# Fitting a minibinder to the helices of GrpE

A phenylalanine sits at the heart of this site on Protein GrpE from Bacteroidota, on a helical surface of hydrophobic side chains with charged residues at its edges. A 69-residue minibinder lays two helices across it. All structures and binding effects here are computed, not measured.

The target sequence: MKEEFTEKEFDNGQPAEADNMTNNQPEETAEAESSDNLTDWEAKYNELNDSYLRLNAEFDNYRKRTLKEKAELLKSGSERVLIDIISVVDDFERALENISKTEDIEAVKEGVDLIYSKFTTFLTRHGVKEIETIGHTFDTDKHEAITTVPAQSEDDKDKIVDSVQRGYTLDDKVIRYPKVIVAK

The starting binder: SPEPDEVPQKLKKLRRPLRALLRFLEDAADDDDDPHGDSDDDVPEEAITMMIEMFDVLRKLLKLLEKAA

Here is the predicted structure of the unmutated complex.
Amino acid sequence: MKEEFTEKEFDNGQPAEADNMTNNQPEETAEAESSDNLTDWEAKYNELNDSYLRLNAEFDNYRKRTLKEKAELLKSGSERVLIDIISVVDDFERALENISKTEDIEAVKEGVDLIYSKFTTFLTRHGVKEIETIGHTFDTDKHEAITTVPAQSEDDKDKIVDSVQRGYTLDDKVIRYPKVIVAK
Amino acid sequence: SPEPDEVPQKLKKLRRPLRALLRFLEDAADDDDDPHGDSDDDVPEEAITMMIEMFDVLRKLLKLLEKAA
């Protein structure tokens, strides 16, 4: 489904359905928008594009400020990590820009998949590991129980049966506890 | 709470974590005139934590895109 989104409300950025030359047609323009596909998709696409533009402007402001600050951060012992983070953020911003240019869901999936892979590579490179949960015994030093369910057998008591949110360690220090459901 | 089933909603949810990360990086640059123990250990860990939050959102978005595709 390619579609350049031909309803074109955003062809002009804000076509208002053709108010270029005229005060036109508040009604016909509104009707075209409201009757056609006041589908959630079109409205949500416009919201996404607006949010992207705002985020991009904020990122550009960050870049301007950080050229000087990058030189200062280079003297810290964490310079390598910060450089890698900045690189991932740059790739992420570029991917969001490309995603806003396409209506092809498969292309969007590929762009997001690429970003996800870059995050995974970054996290692994810097010593981040996921904390094992399902099937393991609950450990208050490693896990956060959000609720319990009845154990189905004695062997299941105190074991984690489900994970609602994943948790991670950085160099063996817990930086986010997984949220789990424990059998009792 | 359940998520919407739409791709634009999940993409919009990335805006907030990204802003938080950018603000955190900006604040870390300003802390150069502070006690320096802070600038080496805490900054990378907190930035990594923010990236993990974005990672969760990306994972959920990929699951949504798998269904849509």

That phenylalanine is target F119. Mutations always refer to the binder, and each design is compared with its parent, the best design so far.

## The middle of the interface

Binder M51 rests against target I85, V88, F119 and F122, E53 grazes target R176, and P8 has no lasting contact. Do P8D, M51L and E53W improve binding, or are they a liability? They're a predicted liability. No reliable bound structure emerges, so contacts cannot single out a cause.

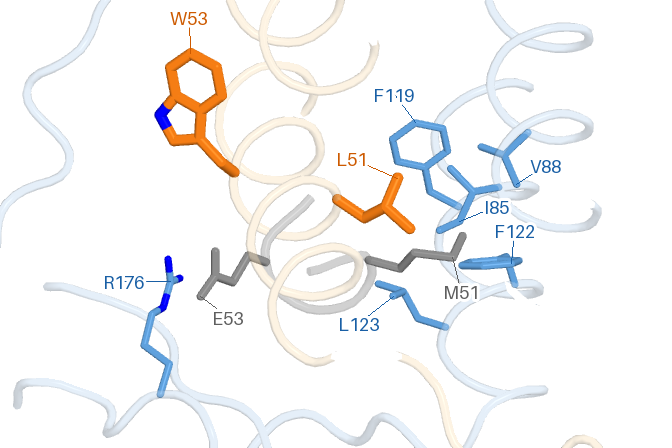
M51L and E53W near target I85, F119, F122 and R176, with old side chains gray, new ones orange and target residues blue. Throughout, dashed lines are the polar contacts of just the one model drawn; the discussion ignores those that don't recur across predictions.

Binder I52 meets target L123, Y168 and I175, M54 meets target F119, and E53 brushes target R176. Do I52V, E53I and M54K leave GrpE bound more firmly? No, less firmly, the prediction says. The placement is uncertain, but lysine may bring an unwelcome charge to a hydrophobic patch.

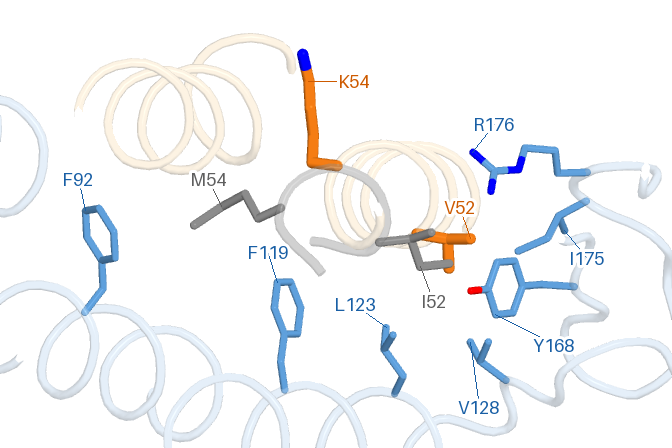
I52V and M54K beside target F119, L123, Y168 and I175.

Binder F55 nestles among target Y116, F119, T120 and L123, while loop residue D32 skims target K75. Does the D32L, F55Y design show enhanced affinity? No, its predicted affinity is diminished. It finds no dependable position, perhaps because tyrosine's hydroxyl is costly to bury.

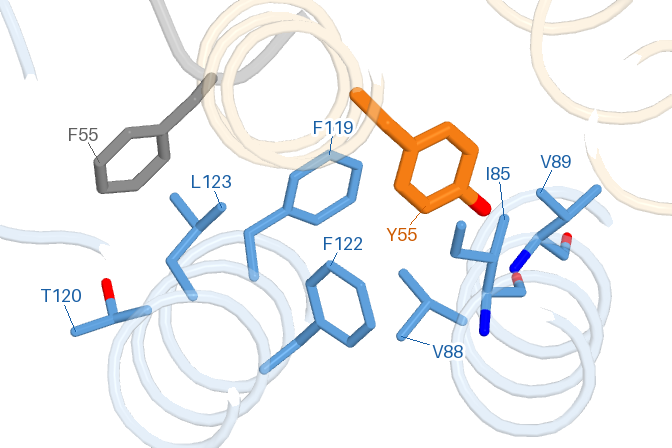
F55Y, overlaid on the parent's pose, near target F119, T120 and L123.

What are L22I and F55V likely to do, given that binder L22 touches target F59 and binder F55 fills that same pocket? They likely diminish binding. The complex is poorly defined, though valine plausibly leaves much of the ring's space empty.

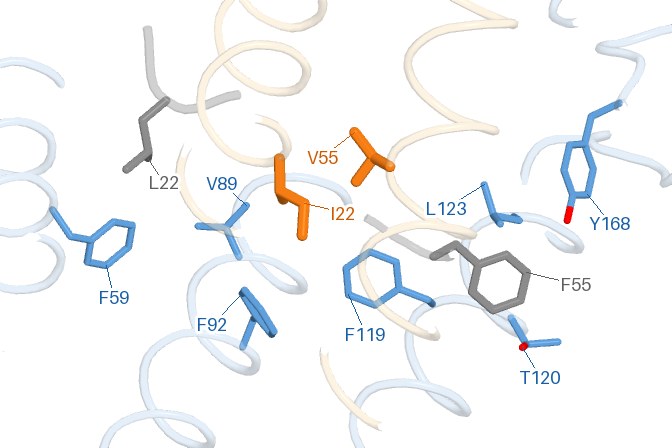
F55V and L22I, overlaid on the parent's pose, with target F59, F119 and L123.

Binder D56 forms a salt bridge with target R176, which binder E53 only just reaches. What happens with E53A and D56Y? Predicted binding decreases. No clear arrangement appears, but removing both acids near an arginine probably sacrifices electrostatic attraction.

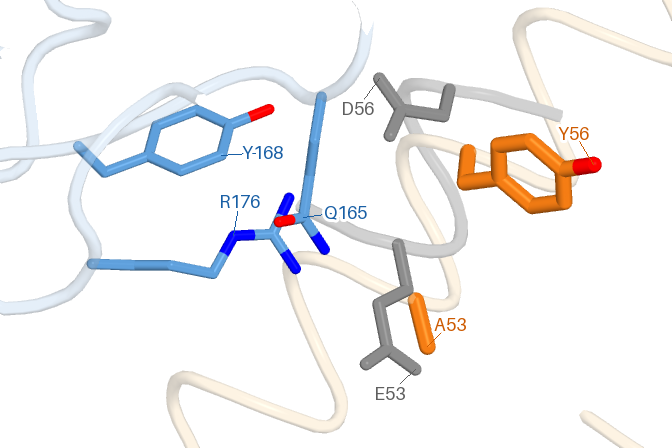
D56Y and E53A near target Q165, Y168 and R176.

## Along both binder helices

On the first helix, L18 lies against target V89 and F92, and L21 against target I85. Are L18N and L21R favourable or unfavourable? Unfavourable, by computation. The binding geometry is unresolved, but polar replacements would seem poor partners for these oily residues.

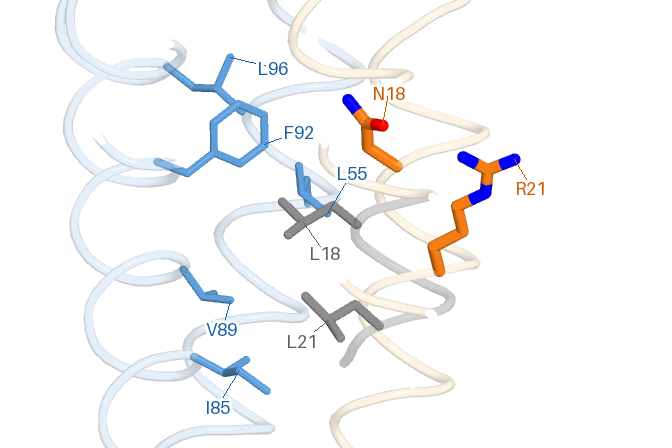
L18N and L21R, overlaid on the parent's pose, near target I85, V89 and F92.

Binder L62 contacts target V112, D113 and Y116, whereas V7 has no consistent partner. Do V7S and L62V help or hurt? They are predicted to hurt. Valine may be too short here, although there is no trustworthy complex to check.

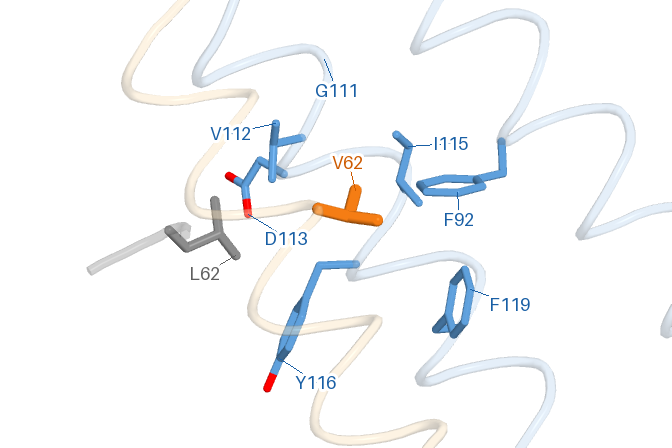
L62V, overlaid on the parent's pose, beside target V112, D113 and Y116.

Binder I48 leans on target F122 and L170, and P8 remains unengaged. Do P8N and I48L give a firmer hold? No, the modelled hold is weaker. With the binder's position in doubt, contacts don't explain why.

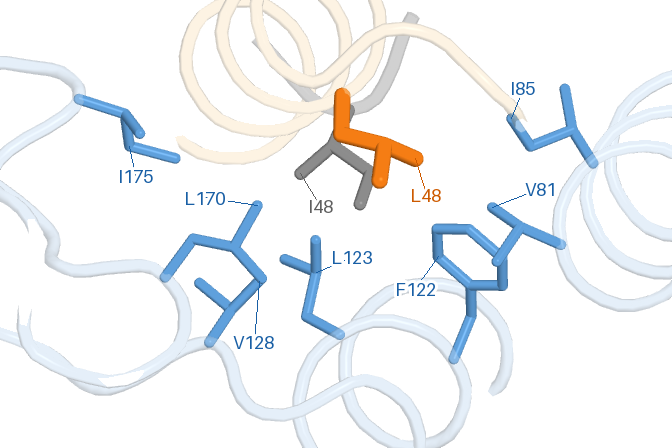
I48L, overlaid on the parent's pose, near target F122, V128 and L170.

Binder L14 touches target F92, while K12 makes no stable contact. Do K12R and L14F enhance affinity? No, computed affinity falls, and the starting binder remains the parent. The larger ring might crowd the interface, but the structure is too uncertain to tell.

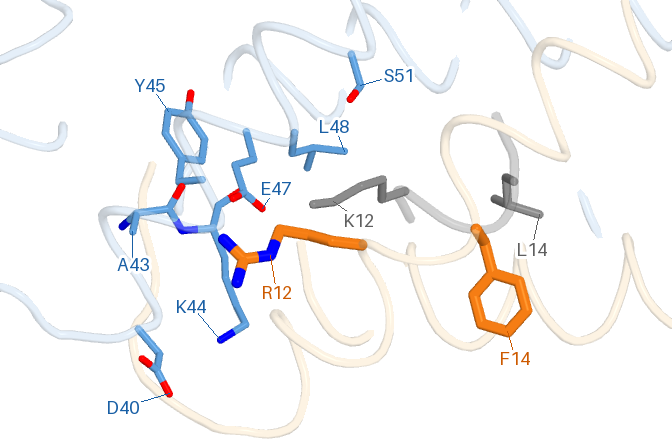
K12R and L14F, overlaid on the parent's pose, with target K44, Y45, E47 and L48.

## The charged edges

Binder E45 touches target L170 and I175 and pairs with target K173, while L62 sits against target V112, D113 and Y116. What are E45M and L62R likely to do? They likely enhance binding, and this design becomes the parent.

M45 gives up the salt bridge but keeps both hydrophobic partners. R62 gains a salt bridge to target D113 and still touches target Y116, which binder L58 no longer reaches. Each new side chain seems suited to its neighbours, but their contributions cannot be separated.

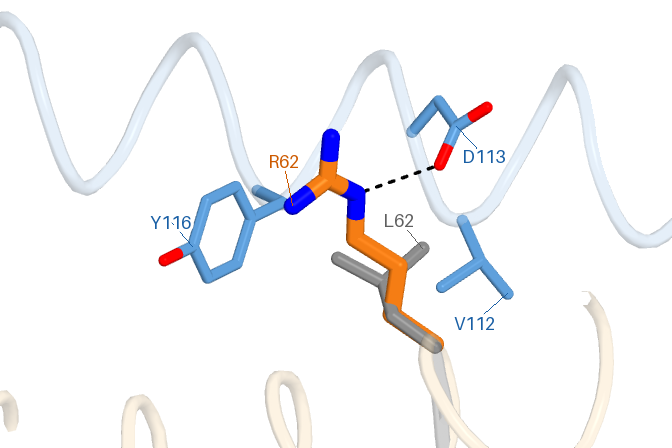
L62R with target V112, D113 and Y116, the old binder overlaid on the new pose.

Binder M45 now covers target L170 and I175, and R19 has no regular partner. What happens on introducing R19L and M45W? Modelled binding decreases. W45 adds contact with target K173, the binder shifts, and its E66 meets target K109. The bulky ring may disturb the fit despite touching more.

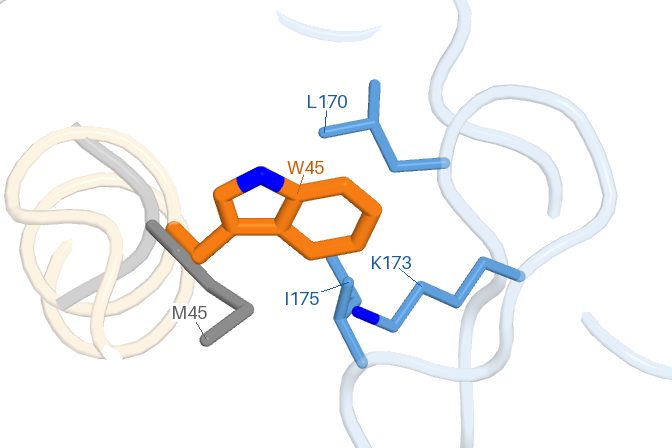
M45W against target L170, K173 and I175.

Binder E26 has no firm contact, and E53 lies at the fringe of target R176. Is the pairing of E26S and E53R favourable? It is strongly unfavourable in the prediction, with no credible bound pose. Repulsion between the arginines is one possibility, as is simply losing the acid.

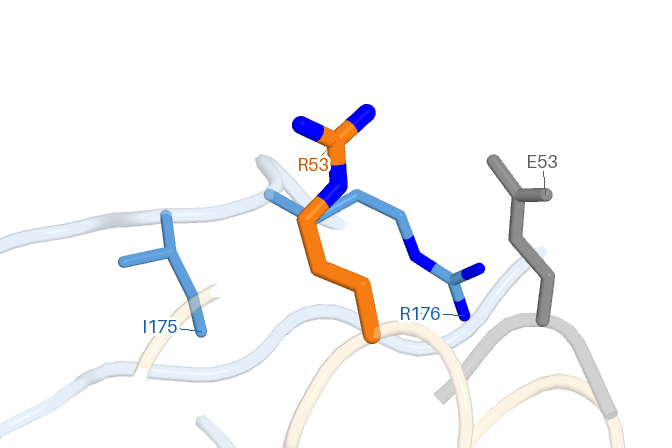
E53R, overlaid on the parent's pose, near target I175 and R176.

## The helix ends and the core between them

Binder D40 grazes target L74, R59 touches target Y116 and R166 and hydrogen-bonds to target Y168, and L65 fits among target I105, V108, K109 and V112. Are D40N, R59W and L65W an improvement or a liability? A liability, as modelled.

W59 loses the hydrogen bond and W65 loses target I105. These losses may outweigh a new salt bridge from binder D56 to target R166 and renewed contact between binder L58 and target Y116.

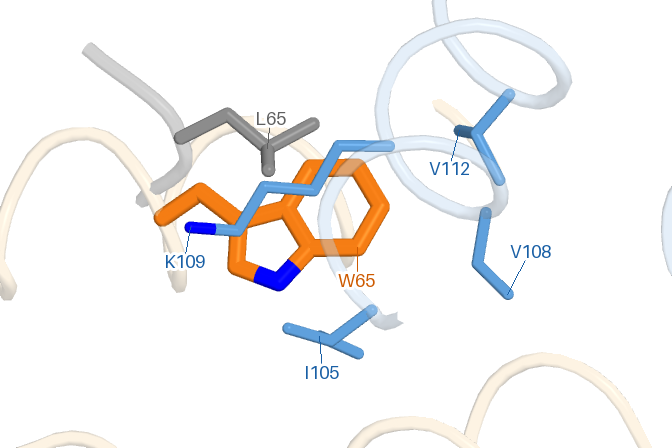
L65W among target I105, V108, K109 and V112.

Binder L58 rests on target I115 and F119, while loop residue D38 has no settled contact. Do D38P and L58I leave GrpE bound more firmly? Yes, far more firmly by prediction, and both carry forward.

I58 adds target Y116, and the binder repositions so that its P8 reaches target I99 and its L11 meets target F92 and L96, though M54 and L61 shed contacts. Isoleucine's branching may seat the helix better, or proline may stiffen the loop from outside the interface.

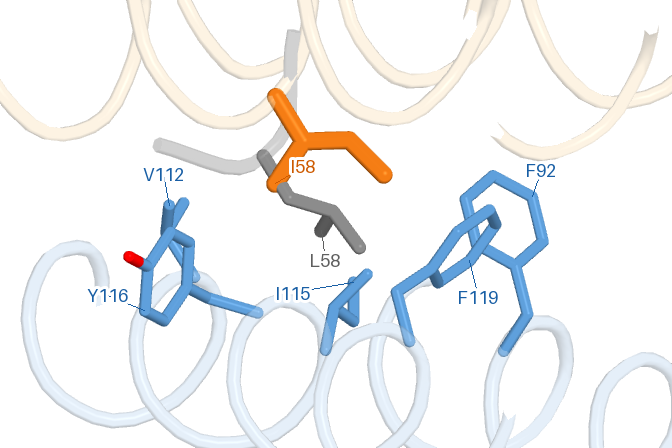
L58I beside target I115, Y116 and F119.

Binder L21 covers target I85, and L65 still spans target I105, V108, K109 and V112. Does the L21E, L65V design show enhanced affinity? No, expected affinity drops sharply. E21 merely brushes target L82, V65 loses target I105 and V112, and the binder moves. New salt bridges from binder R15 and R19 to target D90 apparently cannot replace the lost packing.

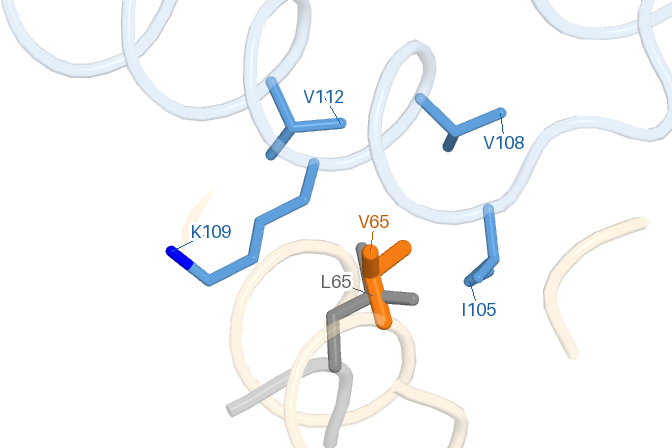
L65V near target I105, V108, K109 and V112.

Binder P44 touches target S78, M51 contacts target V88, F119 and F122, and E26 is unengaged. What are E26A, P44T and M51S likely to do? They likely strengthen binding, giving a new parent.

T44 hydrogen-bonds to the backbone of target S78, and binder D40 gains hydrogen bonds to target S76 and the backbone of target G77 and S78. A26 and S51 make only glancing contacts, and binder I48 loses target L170. The polar network may compensate for the reduced packing, though no mutation is tested alone.

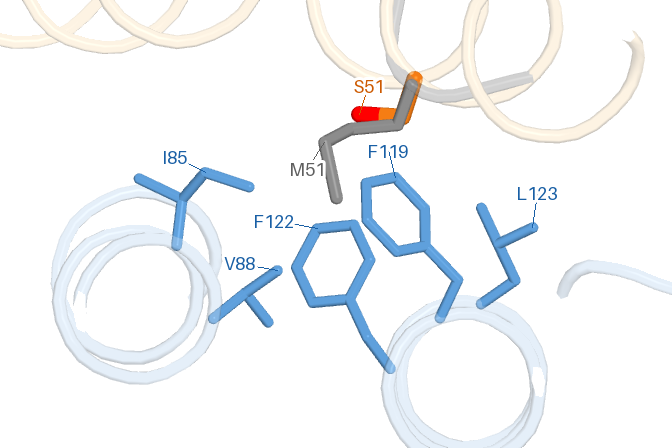
M51S near target I85, V88, F119 and F122.

Binder L25 sits against target V81, L82 and I85, while V7 skims target V108 and V112. What happens with V7L and L25E? Predicted binding decreases steeply. Neither new residue holds a contact, and the shifted binder loses its P8 and L14 packing on target I99 and F92. Glutamate probably resists burial in this nonpolar patch.

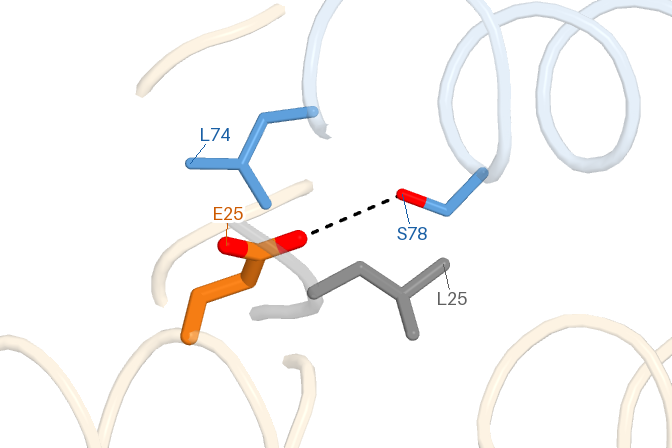
L25E with target L74 and S78, the old binder overlaid on the new pose.

## The whole interface

The best design carries E26A, D38P, P44T, E45M, M51S, L58I and L62R. It is predicted to bind far better than the start, with a confidently modelled interface.

Its sequence: SPEPDEVPQKLKKLRRPLRALLRFLADAADDDDDPHGPSDDDVTMEAITMSIEMFDVIRKLRKLLEKAA

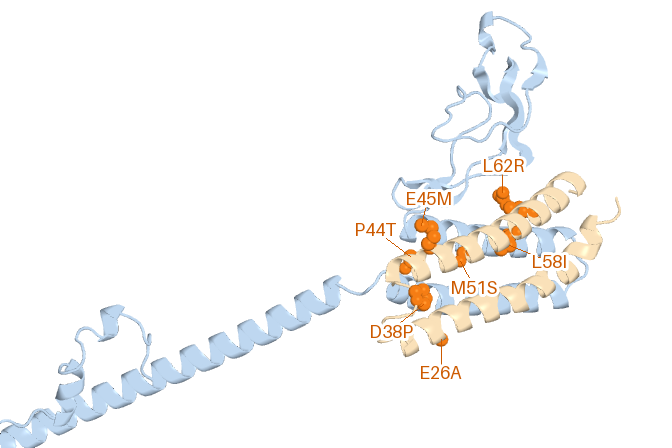
The final complex, with the target pale blue, the binder pale orange and side chains that differ from the start as orange spheres.

The predictions favour a hydrophobic stripe on each binder helix. On the first, leucines at 11, 14, 18, 21 and 25 cover the target surface from V81 to L96. On the second, I52, M54, F55 and I58 gather around target F119 and L123, with L65 reaching target I105 and V112.

At the edges, the predictions favour specific polar partners: binder D40 and T44 for target S76 to S78, D56 for target R176, R59 for target Y168, R62 for target D113, and R15 for target E93. Methionine suits binder position 45, and 51 can be small, at least alongside T44 and A26.

Because mutations come in groups, the cautions are inferences. Avoid charge at binder positions 21, 25 and 54, valine at 55, 62 and 65, and tryptophan at 45, 59 and 65. Keep F55 and the acids at 53 and 56, since every design that replaces one is predicted to bind less well.